This site on a TrmB family transcriptional regulator from Acidianus poses a problem of mixed chemistry. Leucines and isoleucines lie among serines, asparagines and charged residues, so a binder has to cover greasy patches without stranding the polar groups beside them.

Target sequence: MERESISRYSSVLSTNSGLKVRSDQLIKAIYGLSETDLMVLKALTELNNATANQISKRINVNKSSVIKSLKILNERGFVERSKSRSAGKGRPTFVYTINIQLPSKIREDLKQLAESF

Starting binder, a 125-residue nanobody: QVQLVESGGGVVQPGRSLRLSCAASGSISRFNAVGWYRQAPGKQRELVASIGIKYGITNYADSVKGRFTISRDNSKNTMYLQMNSLKPEDTAVYYCYAVRYGTNGGDLVESDDYWGQGTQVTVSS

This is the structural model for those sequences.
């Protein structure tokens, strides 16, 4: 029985002044991501190394919308892709993963935004 | 808390094989992904191969497909990179890595990445 949906977890960022912000909403706002883009990114943090079909099934979003998000995310350098041989059966498909540098890039961007004030 | 230690690097002739090992000081089952990156002189660090822990799906760079194989042995908390048919362009420092996204998973802001110190692979005639 599968009860665990796509990652619903998000850390809550807090300040000494009592401001609380969900980390996933911060990322969405800073980078102007669509809801689908965010859902795709969150799926990849849990699945890691996934095809568009696997992501589509995991987040219950049609494959064409997932592929559109993956193209945008890949062009922005948020996700990487490579062709999979799938054990020699069927045609090759792309396997996607989070760009290893993305989490550190996010932290650096947040730091630079803070310094811009 | 987890430390990663690579071994198995060295100098080999083109066409030969090497097997890299990466021993983890703790259970690798709690990561989201483990794998190998490499960095050649003057180039950025690039993905070589990875395994997603949940589904076991592998991912390989195009330049190594059919020649390199990533594997793991959870009972030993160790992963391996079998490198066959080595070419001079495979010359690089190879880094073992592991990543966990957030305390509860699924969080890019609160992520932990772990890297080994690297092992040199040199392919020259």
């Amino acid at each position: 029985m599968e009860r665990e949906s796509i990652s619903r977890y998000s850390s809550v960022l807090s300040t000494n002044s009592g401001l609380k912000v969900r980390s996933d909403q911060l990322i969405k706002a800073i980078y102007g991501l669509s809801e689908t883009d965010l859902m795709v990114l969150k799926a990849l943090t849990e699945l890691n190394n996934a095809t568009a079909n696997q992501i589509s099934k995991r987040i219950n979003v049609n494959k064409s919308s997932v592929i559109k998000s993956l193209k945008i995310l890949n062009e922005r350098g948020f996700v990487e892709r490579s062709k999979s041989r799938s054990a020699g059966k069927g045609r090759p498909t792309f396997v996607y993963t989070i760009n290893i540098q993305l989490p550190s890039k996010i932290r650096e961007d947040l730091k630079q935004l803070a310094e811009s004030f | 808390q987890v430390q990663l230690v690579e071994s198995g690097g060295g100098v080999v002739q083109p066409g030969r094989s090497l097997r890299l090992s990466c021993a983890a000081s703790g259970s690798i089952s709690r990561f989201n992904a483990v794998g190998w990156y490499r960095q050649a002189p003057g180039k950025q660090r690039e993905l070589v191969a990875s395994i997603g822990i949940k589904y076991g799906i592998t991912n390989y760079a195009d330049s190594v497909k059919g020649r390199f194989t990533i594997s793991r042995d959870n009972s030993k908390n160790t992963m391996y990179l079998q490198m066959n048919s080595l070419k001079p362009e495979d010359t690089a420092v190879y880094y073992c890595y592991a990543v966990r996204y957030g305390t509860n998973g699924g969080d890019l802001v609160e992520s932990d990445d772990y890297w080994g110190q690297g092992t040199q692979v040199t392919v020259s005639s």

Every structure and binding effect here is computed, not measured. Numbering runs sequentially along each chain, not by an antibody scheme. Each round mutates the baseline, the best design so far, and only a predicted improvement replaces it.

## Round 1: G52L+N59L+V109S

In the binder's CDR2 loop, G52 grazes target L47, N48 and N49, while N59 rests against N49 and V95 and hydrogen-bonds to S82. In CDR3, V109 contacts target L13, S23 and I27.

Predicted engagement of the target wanes sharply. The variant has no reliable pose, and the three mutations cannot be separated here.

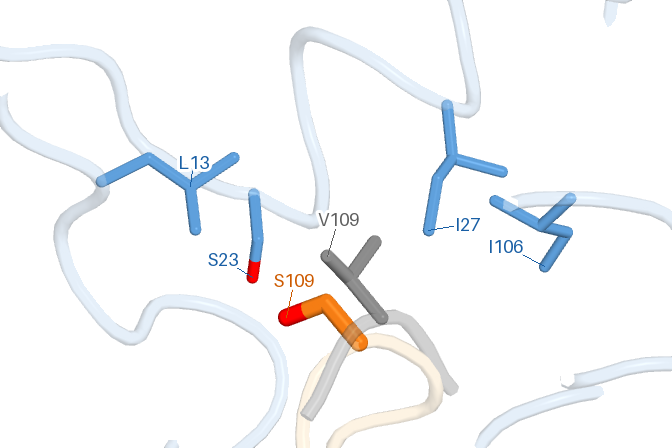
V109S is shown by target L13, S23 and I27, with the old side chain gray, the new one orange and target residues blue. In every panel, a dashed line is a polar contact in that particular model; the description keeps to bonds found in a majority of the models.

## Round 2: N104V

Binder N104, in CDR3, has no steady partner on the target. Predicted affinity diminishes versus the baseline, and the placement becomes uncertain. The contacts do not explain why.

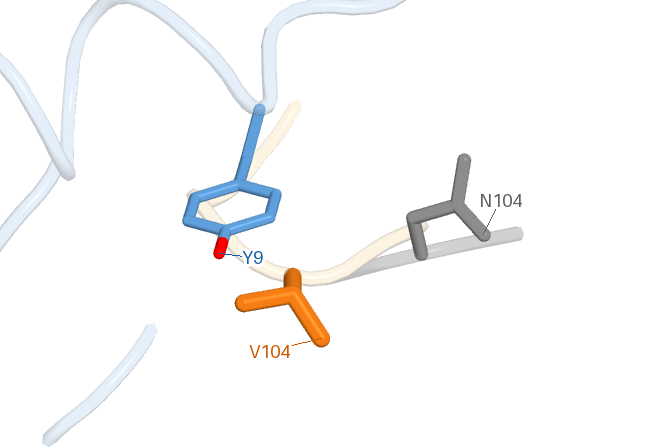
N104V is shown with target Y9.

## Round 3: A33Y

The methyl group of A33, in CDR1, sits against target N48. The A33Y variant should bind far less tightly than the baseline. No dependable pose emerges, perhaps because there is no room for a ring.

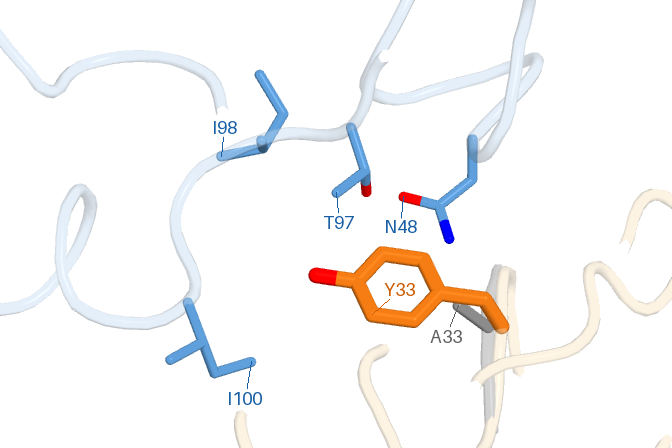
A33Y is overlaid on the earlier pose, by target N48, T97, I98 and I100.

## Round 4: A33R+G105K

Positive side chains replace binder A33, against target N48, and CDR3's G105, which brushes target Y9.

Modelled engagement falls steeply, leaving no clear pose. Crowding at position 33 would fit both arginine and tyrosine, though the lysine may contribute.

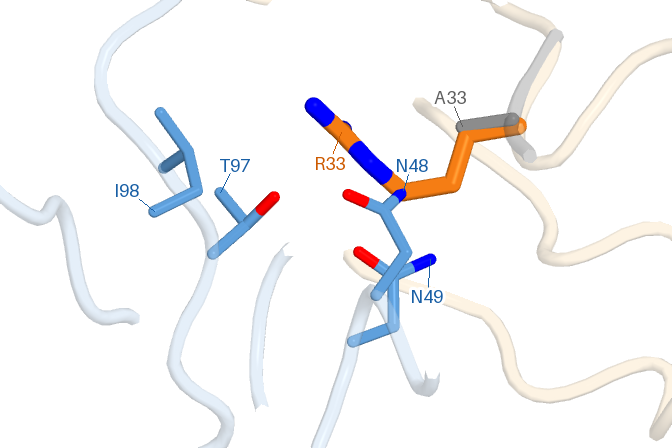
A33R is overlaid on the earlier pose, by target N48, N49, T97 and I98.

## Round 5: Y55Q+G106S+D107V

CDR2's Y55 leans on target L47. In CDR3, G106 skims target K42 and T45, and D107 hydrogen-bonds to S11 and S23.

Computed affinity drops below the baseline's, with the pose unresolved. Valine cannot make aspartate's side-chain hydrogen bonds, which is one possible cause.

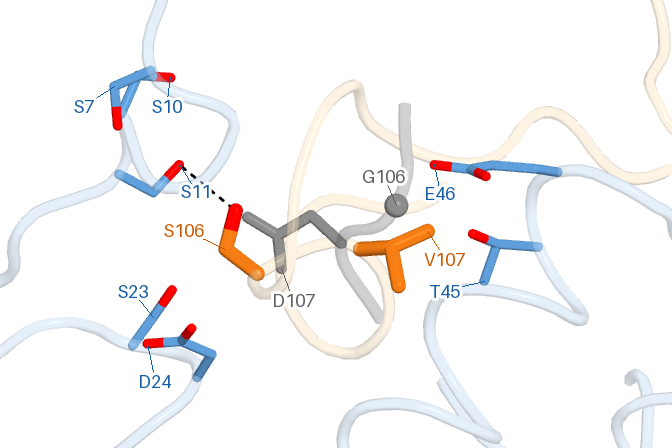
D107V and G106S appear with target S11, S23, T45 and E46.

## Round 6: I57V+G106L+L108A

CDR2's I57 meets target N49 through packing and a backbone hydrogen bond. Binder G106 lies lightly against target K42 and T45, while CDR3's L108 nestles among L41, T45, I98, L102 and I106.

This variant should bind less tightly than the baseline. It cannot be placed reliably. Trimming L108 plausibly sacrifices hydrophobic contact, but that mutation is not tested alone.

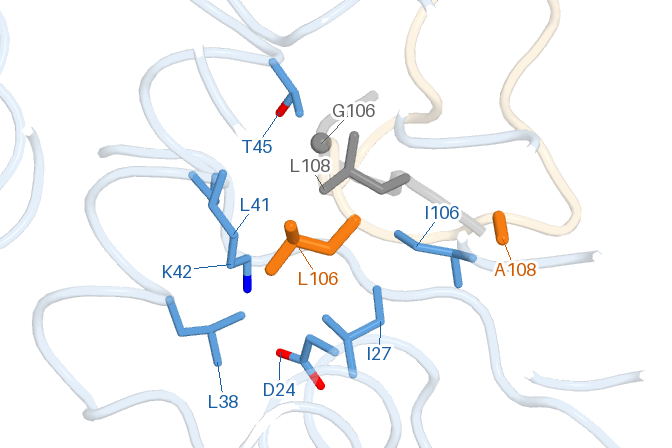
L108A and G106L are overlaid on the earlier pose, near target L41, K42, T45 and I106.

## Round 7: N104Y+V109G+S111R

All three sit in CDR3: N104 lacks a regular partner, V109 touches target L13, S23 and I27, and S111 hydrogen-bonds to target R107.

Predicted engagement weakens greatly, with no trustworthy pose. Glycine removes a nonpolar side chain and arginine might repel target R107, so either could be responsible.

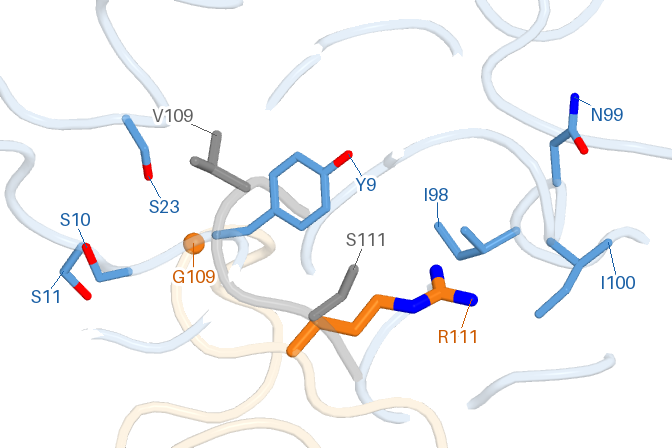
V109G and S111R appear with target S11, S23, I98 and I100.

## Round 8: V109S

Now binder V109, against target L13, S23 and I27, changes by itself. Predicted affinity falls far below the baseline's, and no firm pose remains.

This mutation alone could account for round 1. Since every variant with serine or glycine here fares badly, the patch probably needs valine's nonpolar bulk.

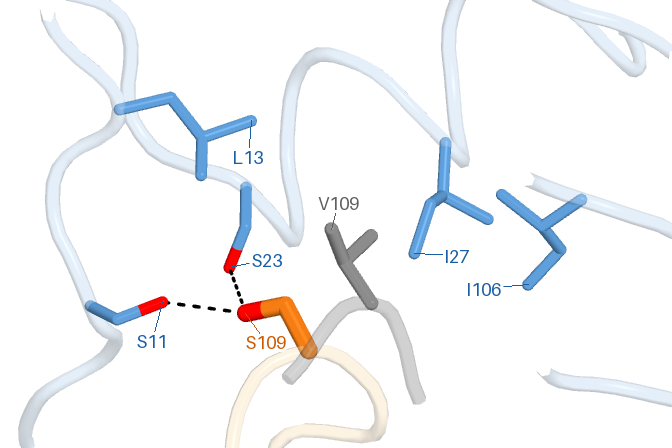
V109S is shown among target L13, S23, I27 and I106.

## Round 9: Y101W

The ring of Y101, in CDR3, lies on target T45 and I98. The Y101W variant should bind more tightly than the baseline, and it takes over that role.

Tryptophan keeps both contacts and reaches target P103, suggesting that its broader ring covers more nonpolar surface. Elsewhere, binder N32 and N59 gain hydrogen bonds to target E46 and T97 respectively, while binder S50 and D107 lose bonds to N49 and S23.

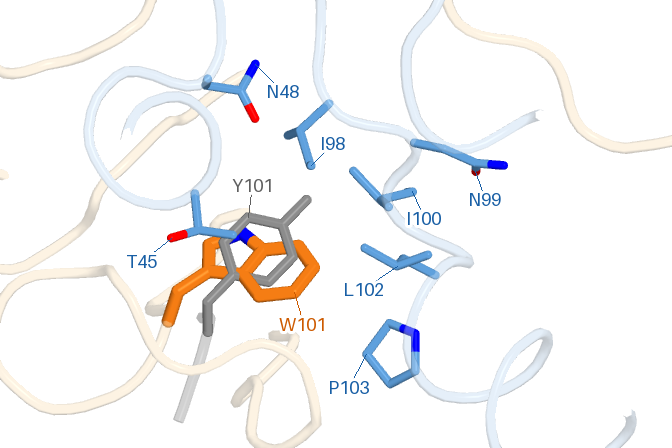
Y101W appears with target T45, I98 and P103.

## Round 10: N104D+E110Q+D113L

These mutations redistribute CDR3's charge. In the new baseline, binder N104 rests on target Y9, E110 grazes target S11, and D113 has no consistent contact.

Predicted engagement intensifies, and all three are carried forward. The new contacts are faint: D104 with target E46, Q110 with P103 and L113 with I100. Binder S50 also gains hydrogen bonds to target N48 and N49, so the benefit may be indirect. No single mutation can take the credit.

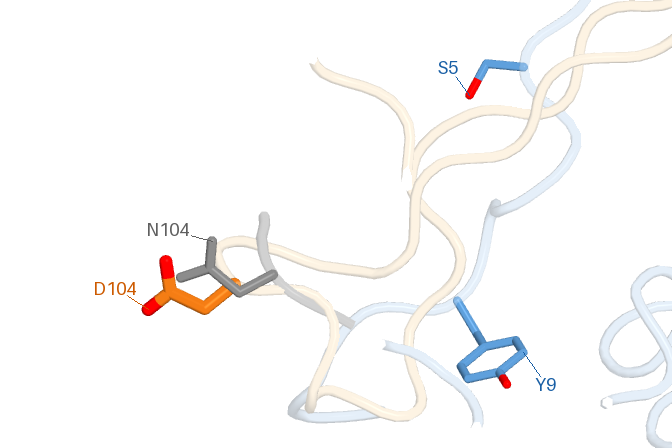
N104D is shown with target S5 and Y9.

## Round 11: Y55N+L108S

Binder Y55 covers target L47, and L108 now touches target I27, L41 and K42. Predicted affinity diminishes versus the baseline.

N55 hydrogen-bonds to the backbone of target N49, while S108 keeps only K42. The new bond probably cannot repay the lost hydrophobic packing, though each mutation's share is unknown.

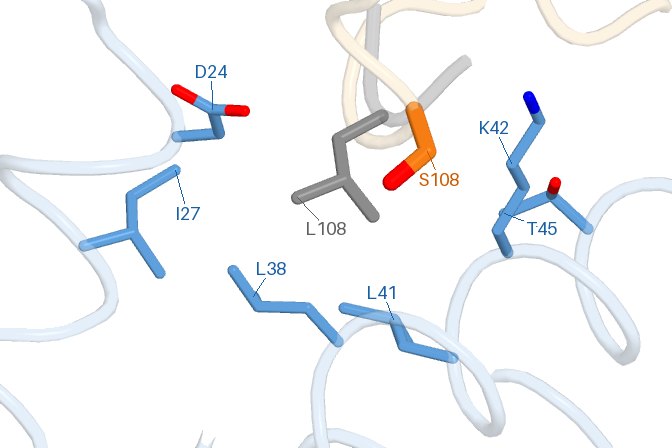
L108S appears with target I27, L41 and K42.

## Round 12: I51A+N59Q+W101E

CDR2's I51 brushes target N49. Binder N59 contacts target N49 and V95 and hydrogen-bonds to S82 and T97, while binder W101 spans T45, I98, I100 and L102.

The variant should bind much less tightly than the baseline. Its pose is uncertain. Putting glutamate on tryptophan's largely nonpolar patch is a likely cost, and the other mutations may add to it.

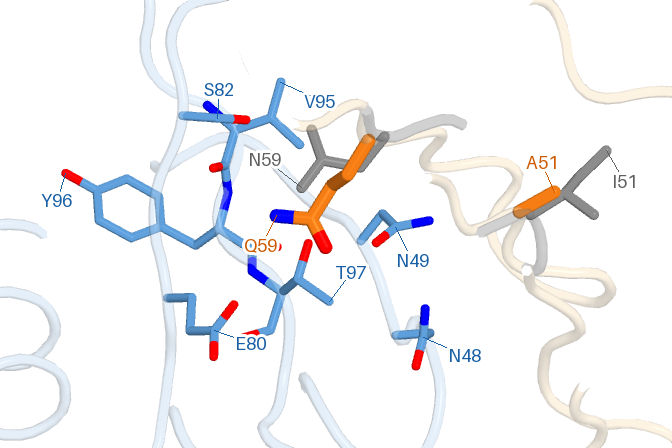
N59Q and I51A are overlaid on the earlier pose, near target N49, S82, V95 and T97.

## Round 13: T103P+S111N

Neither T103 nor S111, both in CDR3, holds a steady target contact in the current baseline. Modelled engagement strengthens, and the pair joins the baseline.

The new proline rests on target Y9. Binder N111 hydrogen-bonds to the backbone of target I100 and lies against target P103. Either set of contacts could explain the gain, and proline may also stiffen the loop.

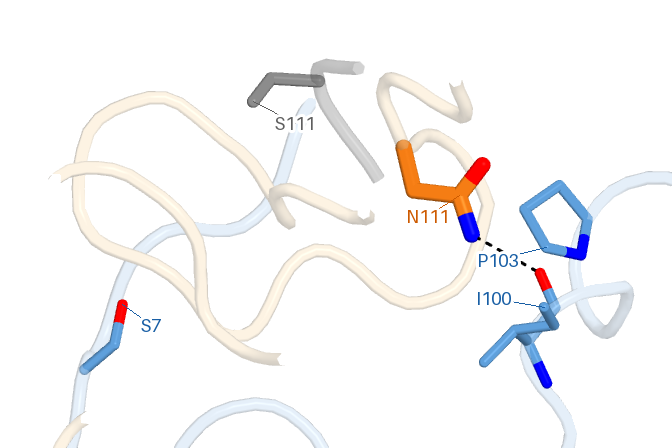
S111N is shown with target S7, I100 and P103.

## Round 14: G105Y

Binder G105 hydrogen-bonds through its backbone to target S7. Predicted affinity is roughly retained with tyrosine, so the baseline keeps glycine.

Y105 preserves that bond, touches target I6, K42, T45 and E46, and adds bonds to S5 and R58. However, binder N32 and D107 lose their bonds to target E46 and S23, which may offset the gains.

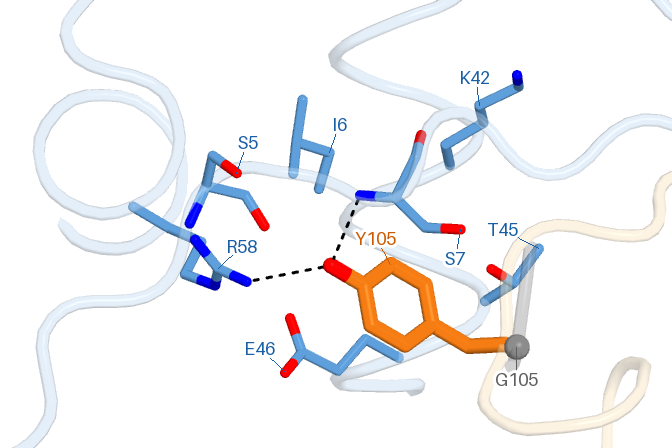
G105Y appears among target S5, I6, S7, E46 and R58.

## Round 15: Y97M

Y97, at the base of CDR3, presses on target I100. The Y97M variant should bind about as well as the baseline, which stays in place.

Methionine also reaches I100, suggesting that this contact needs nonpolar surface more than a ring.

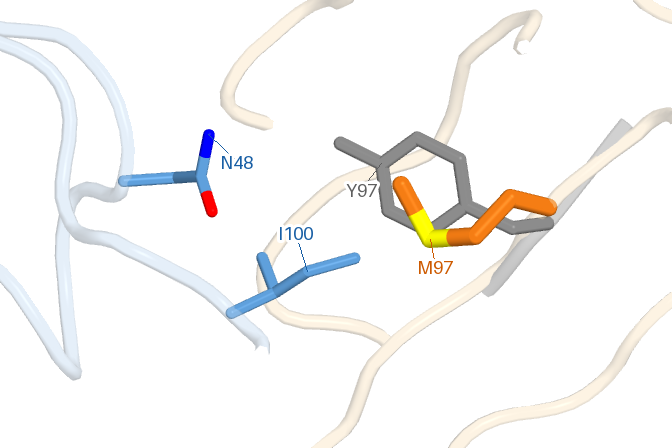
Y97M is shown beside target N48 and I100.

## Round 16: N32D

CDR1's N32 hydrogen-bonds to the backbone of target E46. Predicted engagement wanes drastically with aspartate, and no convincing pose survives.

The two side chains are similar in shape, but aspartate is charged and cannot normally donate a hydrogen bond. It may lose the backbone bond and repel E46 as well.

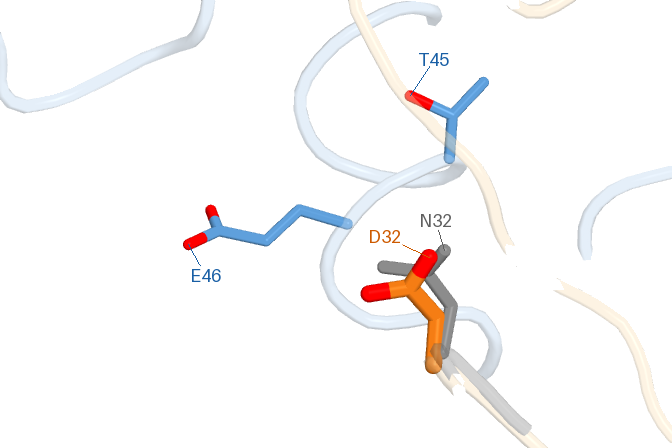
N32D is overlaid on the earlier pose, beside target T45 and E46.

## Round 17: N59S+L108F

Binder N59 bonds to target S82 and T97 and touches V95, while binder L108 sits on I27 and L41. Computed affinity is about the same, and the baseline stands.

S59 keeps the bond to target T97 and contacts N49, while F108 lies on L41, K42 and T45. Each seems to preserve its position's chemical role, although opposing effects could be cancelling.

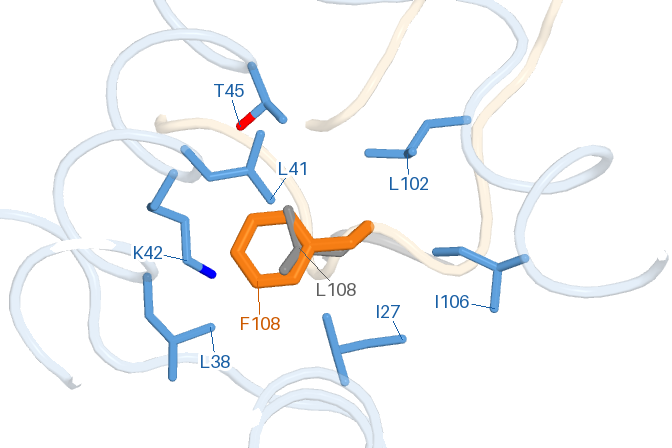
L108F appears with target I27, L41, K42 and T45.

## The design and its lessons

The best design comes from round 13 and carries Y101W+T103P+N104D+E110Q+S111N+D113L, all in CDR3. It has a confidently modelled interface and is predicted to bind far better than the starting nanobody.

Final sequence: QVQLVESGGGVVQPGRSLRLSCAASGSISRFNAVGWYRQAPGKQRELVASIGIKYGITNYADSVKGRFTISRDNSKNTMYLQMNSLKPEDTAVYYCYAVRWGPDGGDLVQNDLYWGQGTQVTVSS

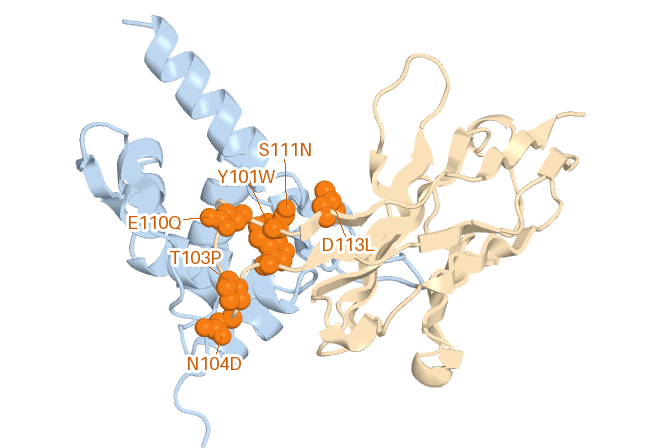
The whole complex shows the target in pale blue and the binder in pale orange, with mutated side chains as orange spheres.

The predictions favor a binder with nonpolar anchors in CDR3. Single mutations support valine at 109, against target S23 and I27, and tryptophan at 101, across target T45, I98, I100 and P103. Combined mutations suggest a large hydrophobe, leucine or phenylalanine, at 108. Target I100 is covered by binder Y37, L113, W115 and either tyrosine or methionine at 97.

Around these anchors, the predictions favor hydrogen bonding, most clearly from a neutral amide at binder position 32 to the backbone of target E46. Binder S50, N59, D107 and N111 extend that network, though their individual worth is untested.

The changes to avoid are bulk at binder position 33, a negative charge at 32, and small or polar replacements at 109 and probably 108. Extra contacts, as with tyrosine at 105, need not raise predicted affinity when existing bonds give way.